Target, a YdhG-like domain-containing protein from Spirosoma: MDKTTRTQFTTVDEYIAAQPESTHATLQQIRQIIRQAAPDVEELISYQMPGYRSDGKLIWFAAAKHHYGIYVVPAILNEFNDRLSAYTMTKSAIHIPLDAPIPADLLTEIVRYGVQKNQEQKLIKQQAKKR

Starting nanobody (VHH): QVQLVESGGGSVQAGGSLRLSCAASGQTSDVFALGWFRQAPGKEREGVAALERLFGDTYYADSVKGRFTVSLDNAKNTVYLQMNSLKPEDTALYYCAAIRGTDYFGLNADGVDYWGQGTQVTVSA

Folding the sequences together gives this model.
């Protein structure tokens, strides 16, 4: 197998800049949907992909060769299965074809639900710890 | 760079079990998924099992579902393949694979960034 020179991204801006130019606008769109849905979200890079945390893991995204990958905590994503039937899915991923529109309203709902569920889990853990 | 070292291969009778290990070292923090591929003589390399590290999802070839289990020890950066109910058709050179980035579609060899040297598994009838 080949030796691949690897670029180390530290910011989402760096990540997006390194992707094919045709994907830049859509990647920024995904980014903004997430940040608008979760204004207090922590933005980071892990596994060389943009990722977001809000009281725990929330959502990651990336451009792949033939799709955009949206990666969501499986328990959160599972609550939206009926509305995601048009997409190729894994337990934790939505694959959106490069030429398809981003489902902005649905993605917003997924992010908001994830923030709520993470907050609920944090409270459960805090109450258990106090006892 | 990531280095992958496999171990645990060997010869076993049909119906037996083996456990493969693959220790990853180097810049492993960028590795999204770890997995196992195999290549029998005269055949193309095929995906066997993989595990992505973000949420712990696992993927299996249909031919091994229910018999093989992939697992990961994050503290040791070691991926395992527990192979039960082995069949002669499982005979192959088994390669550890590391995948960076999101071209990962479970078991697609084209998405592999680093390969191990392989460990032989031989299953006798």
């Amino acid at each position: 197998m080949d030796k691949t020179t690897r670029t180390q991204f530290t910011t989402v801006d760096e990540y997006i800049a390194a992707q094919p130019e045709s994907t830049h606008a859509t990647l920024q769109q995904i980014r903004q949907i997430i940040r608008q849905a979760a204004p207090d979200v922590e933005e980071l890079i892990s596994y060389q992909m943009p990722g977001y945390r809000s009281d725990g893991k929330l959502i990651w995204f990336a451009a792949a060769k033939h799709h955009y990958g949206i990666y969501v905590v499986p328990a959160i994503l599972n609550e939206f299965n009926d509305r995601l039937s048009a997409y190729t899915m894994t337990k934790s991923a939505i694959h959106i074809p490069l030429d398809a529109p981003i489902p902005a309203d649905l993605l917003t709902e997924i992010v908001r639900y994830g923030v709520q569920k993470n907050q609920e889990q944090k409270l459960i853990k805090q109450q258990a710890k106090k006892r | 760079q990531v280095q992958l070292v496999e171990s645990g291969g060997g010869s076993v009778q049909a119906g037996g079990s083996l456990r493969l290990s693959c220790a990853a070292s180097g810049q492993t923090s960028d590795v999204f998924a770890l997995g196992w591929f195999r290549q029998a003589p005269g055949k193309e390399r095929e995906g066997v099992a993989a595990l992505e590290r973000l949420f712990g999802d696992t993927y299996y070839a249909d031919s091994v579902k229910g018999r093989f289990t992939v697992s990961l020890d994050n503290a040791k950066n070691t991926v395992y393949l527990q192979m039960n109910s082995l069949k002669p058709e499982d005979t192959a050179l088994y390669y550890c694979a590391a995948i960076r980035g999101t071209d990962y579609f479970g078991l697609n060899a084209d998405g592999v960034d680093y390969w191990g040297q392989g460990t032989q598994v031989t299953v006798s009838a």

The site lay across several strands of the target and their neighbouring loops. The binder's CDR1 and CDR2 met a largely hydrophobic patch including Y47, M49, W60, Y71 and P74, bordered by the polar T90–S92 loop, while CDR3 reached toward the target's A62–H67 stretch. Each chain is numbered sequentially, without an antibody numbering scheme. All structures and changes in binding described here were predicted, and none was measured.

## Mutant 1: L54F and D103Q

In CDR2, L54 lay against the target's Y47 and W60 and made a backbone hydrogen bond to K57. In CDR3, D103 only grazed the target's A64 and K65. With both mutated, predicted affinity fell sharply. The binder could not be placed reliably, and this mutant alone could not show which mutation was responsible.

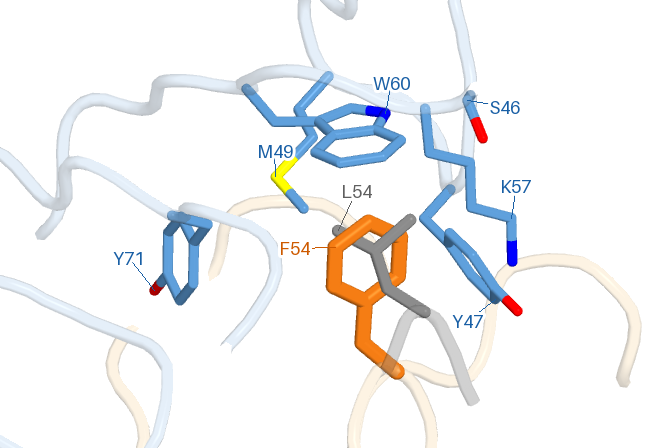
L54F, with the old side chain in gray, the new one in orange, and target residues including Y47, K57 and W60 in blue. Only one of the repeated predictions is pictured each time, with dashes for its possible hydrogen bonds; the description keeps to bonds found in a majority of the models.

## Mutant 2: F55N and F105I

F55 in CDR2 nestled among the target's K57, W60, Y71, V72, V73, P74 and S92, while F105 in CDR3 touched H67 and H95. The mutant was predicted to bind more weakly. N55 reached only P74 and S92, and I105 had no lasting contact. A small polar amide probably filled this hydrophobic hollow poorly, though neither mutation was tested alone.

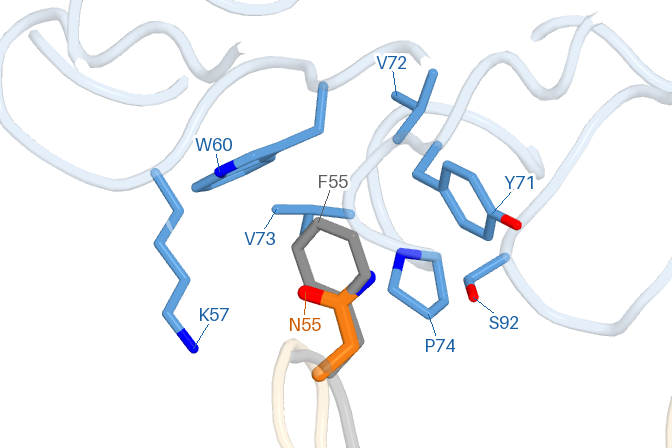
F55N among target residues including W60, Y71 and P74.

## Mutant 3: R53W

R53 in CDR2 rested on the target's Y47. Tryptophan here lowered predicted affinity. It found no stable partner on the target, and its rigid ring may have suited the loop less well than flexible arginine.

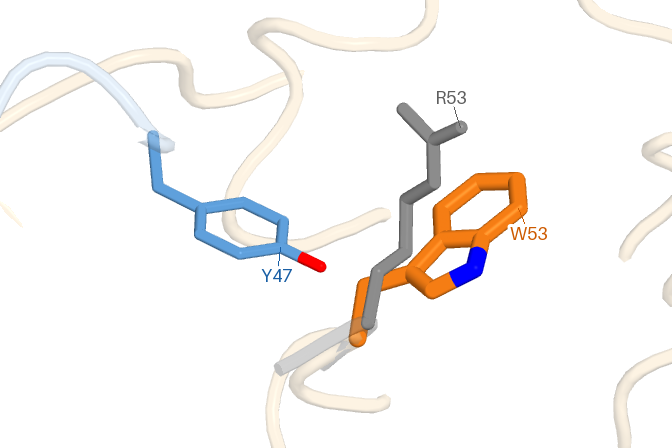
R53W beside the target's Y47.

## Mutant 4: L54F

The leucine that met the target's Y47, W60 and K57 was now replaced alone. Predicted binding was much weaker, again with no reliable placement, so L54F was enough to account for mutant 1. The space probably accommodated a branched aliphatic side chain but not a larger, flat ring.

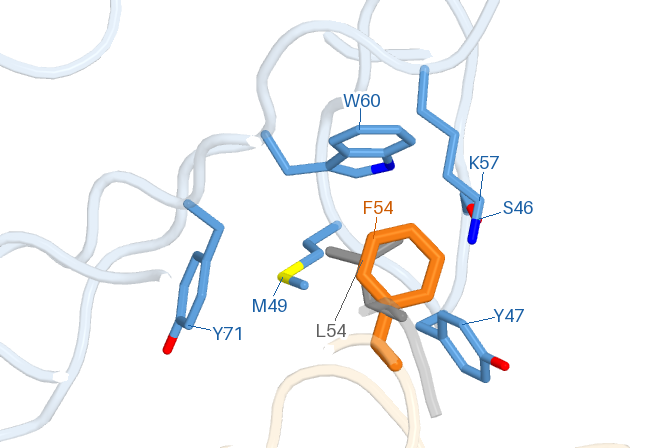
L54F with the target's Y47, M49, K57 and W60.

## Mutant 5: Y59K and F105P

Y59 in CDR2 leaned on the target's T90, and F105 on its H67 and H95. Predicted affinity was essentially unchanged, and the starting sequence remained the working design. Both positions lost their contacts, while the binder's D103 settled against the target's A64. Neither ring seemed essential, which pointed to F55N as the likelier problem in mutant 2.

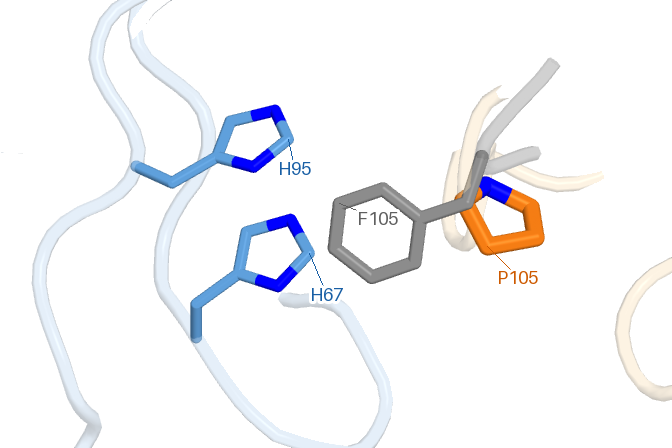
F105P near the target's H67 and H95.

## Mutant 6: Q27S

Q27 in CDR1 had no persistent contact with the target. Shortening it to serine left predicted binding about the same, and the mutation was not kept. Serine also stayed off the target, so exchanging these polar side chains probably mattered little.

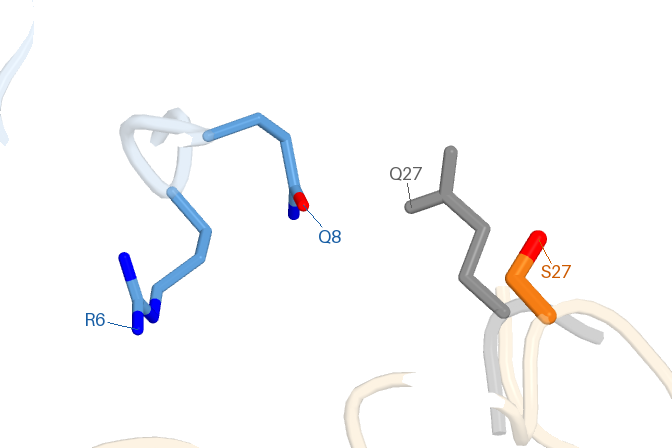
Q27S with the target's R6 and Q8.

## Mutant 7: T102P and D103S

In CDR3, T102 sat against the target's M49 and A62, and D103 brushed A64 and K65. Predicted affinity rose, and this mutant became the working design. P102 contacted M49 and Y71, S103 formed a backbone-to-backbone hydrogen bond with K65, and the binder's Y104 came to rest on that same lysine. Proline may have stiffened the loop while offering a nonpolar face, and the small serine may have let the backbones approach.

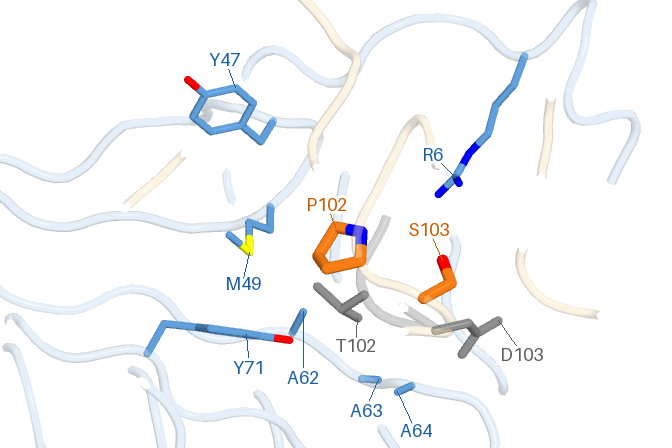
T102P and D103S with target residues including M49, A62, A64 and Y71.

## Mutant 8: L54F and Y104L

L54 still engaged the target's Y47, W60 and K57, while Y104 in CDR3 lay along K65 and H66. This mutant was predicted to bind far more weakly than the working design. No trustworthy arrangement of the complex emerged. Since L54F had done the same alone, little could be learned about Y104L.

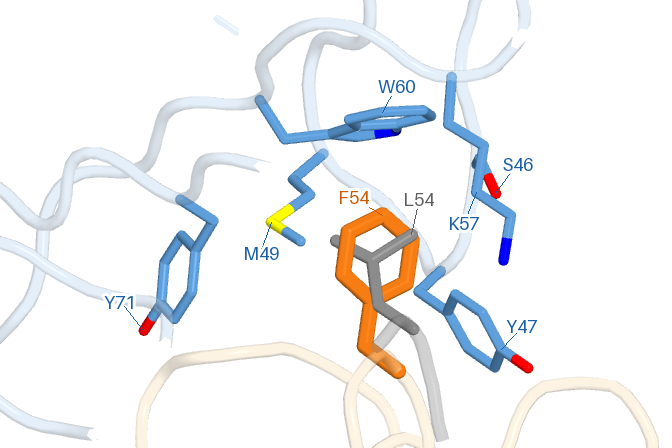
L54F amid target residues including Y47, W60 and Y71.

## Mutant 9: G106L

G106 in CDR3 made no sustained contact with the target. With leucine there, predicted affinity rose greatly, and the mutation joined the working design. L106 did not engage the target either. Elsewhere, the binder's R100 gained contact with the target's Q48, and R53 parted from Y47. These small shifts did not explain so large a gain, though replacing a flexible glycine may have steadied CDR3.

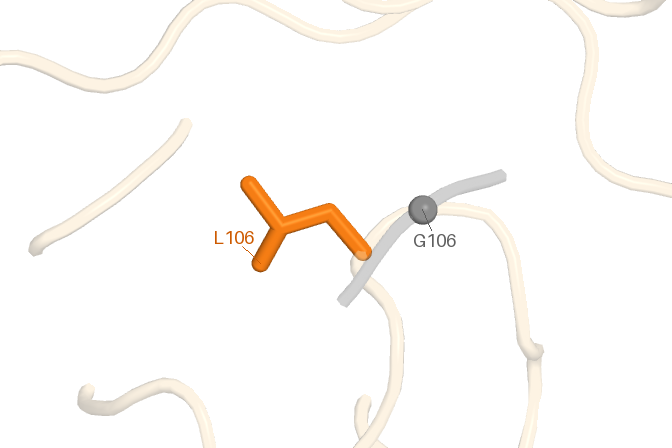
G106L, with no target residue close enough to draw.

## Mutant 10: G111L

G111, further along CDR3, also lacked a regular partner on the target. Leucine at this position made predicted binding much weaker. L111 stayed clear of the target, but in CDR2, D57 lost hydrogen bonds to the target's T90 and K91 backbone, and L54 lost its packing against K57. New contacts from the binder's D30, R53 and P102 did not compensate. Bulk here probably altered CDR3 and disturbed how CDR2 sat.

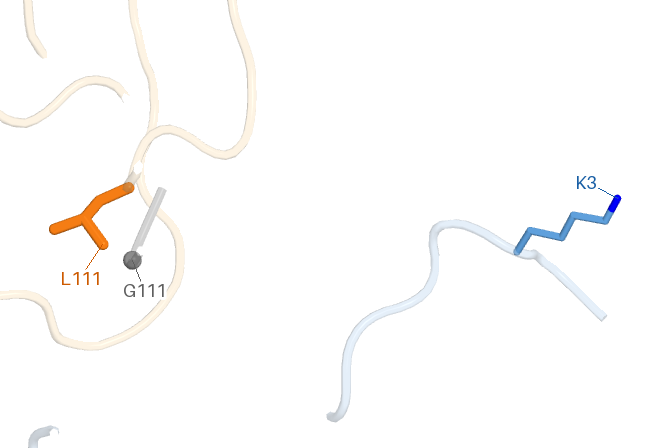
G111L with the target's K3.

## Mutant 11: P102L and G111Y

P102 lay on the target's M49 and Y71, while G111 was out of steady contact. Predicted affinity dropped steeply. L102 kept Y71 but traded M49 for A62 and G69, and Y111 found no partner. Despite some gains elsewhere, the binder's E52, L54 and F55 lost interactions with S92, K57 and W60, respectively. This fitted a need for glycine at 111, although P102L may have contributed.

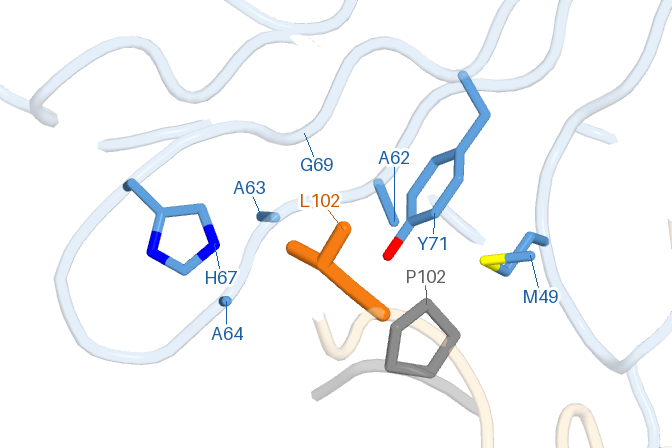
P102L among target residues including M49, A62, G69 and Y71.

## Mutant 12: D57R and G101P

D57 in CDR2 hydrogen-bonded to the target's T90 and S92 and to the backbone of K91 and S92. G101 in CDR3 skimmed Y47 and Q48. The pair of mutations greatly weakened predicted binding. R57 touched P74 and K91 without those hydrogen bonds, P101 met Y47, and the binder's E52 lost its bond to S92. A long, positive side chain probably could not replace a compact carboxylate against this loop, but the proline's share was not separated.

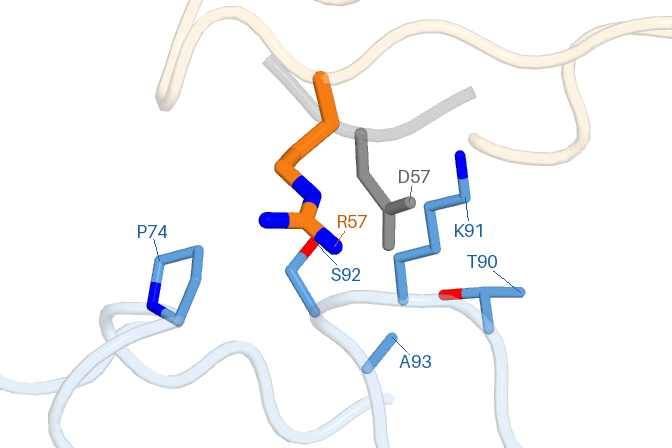
D57R beside the target's P74 and T90–A93.

## Mutant 13: S103D

This mutation restored the original aspartate where S103 paired its backbone with that of the target's K65. Predicted affinity fell a long way. The binder shifted, the hydrogen bond disappeared, and D103 only lightly touched A63, A64, K65 and H67. Serine therefore mattered in its own right in the working design, perhaps because a charged carboxylate was costly to bring so near the target's backbone.

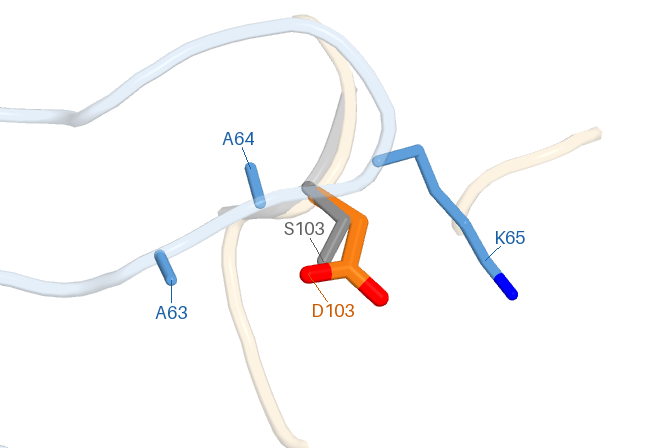
S103D near the target's A63, A64 and K65, with the old binder overlaid on the new pose.

## Mutant 14: V31I and V112Q

V31 in CDR1 had a glancing contact with the target's Y47, as did V112 in CDR3 with K3. The mutant was predicted to bind about as tightly as the working design and was not carried forward. I31 remained marginal against Y47, and Q112 made no lasting contact, suggesting that both positions were peripheral.

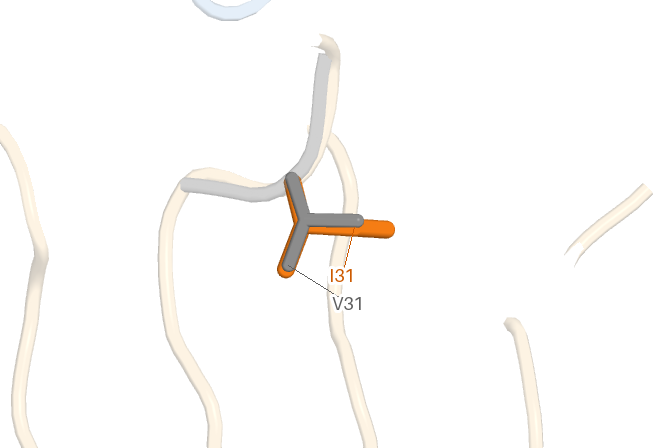
V31I, with no target residue near enough to show.

## Mutant 15: F32P

F32 in CDR1 pressed against the target's Y47, M49 and Y71. Proline caused a large fall in predicted affinity, and the complex could no longer be modelled with confidence. The mutation removed an aromatic ring from the hydrophobic patch and may also have distorted the backbone.

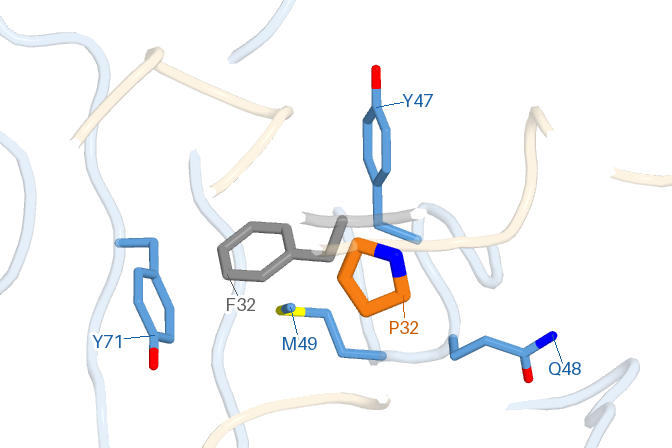
F32P with the target's Y47, Q48, M49 and Y71.

## The final design and the target's preferences

Mutant 9 was the best design overall. It carried T102P, D103S and G106L, had a confidently modelled interface, and was predicted to bind far more tightly than the starting nanobody.

Final sequence: QVQLVESGGGSVQAGGSLRLSCAASGQTSDVFALGWFRQAPGKEREGVAALERLFGDTYYADSVKGRFTVSLDNAKNTVYLQMNSLKPEDTALYYCAAIRGPSYFLLNADGVDYWGQGTQVTVSA

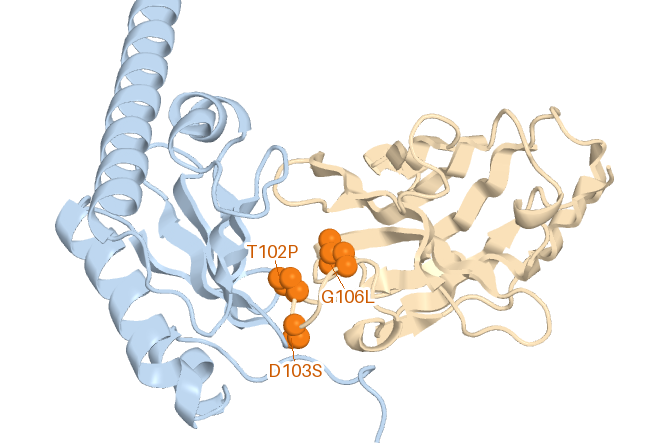
The final complex, with the target in pale blue, the binder in pale orange, and side chains that differ from the start as orange spheres.

The predictions favored a closely fitted hydrophobic centre on the binder: aromatic F32 and F55 around the target's Y71, and leucine at 54 against Y47 and W60. Beside it, they favored the acidic D57 and E52 as hydrogen-bond partners for the target's T90–S92 loop. In CDR3, the preferred combination was proline at 102, never tested alone, a small neutral serine at 103 for backbone pairing with the target's K65, leucine at 106 and glycine at 111.

Binder positions 27, 31, 59, 105 and 112 appeared more tolerant. The changes to avoid, by these predictions, were phenylalanine at 54, proline at 32, tryptophan at 53, aspartate at 103 and bulk at 111, and probably also a small polar residue at 55 or arginine at 57.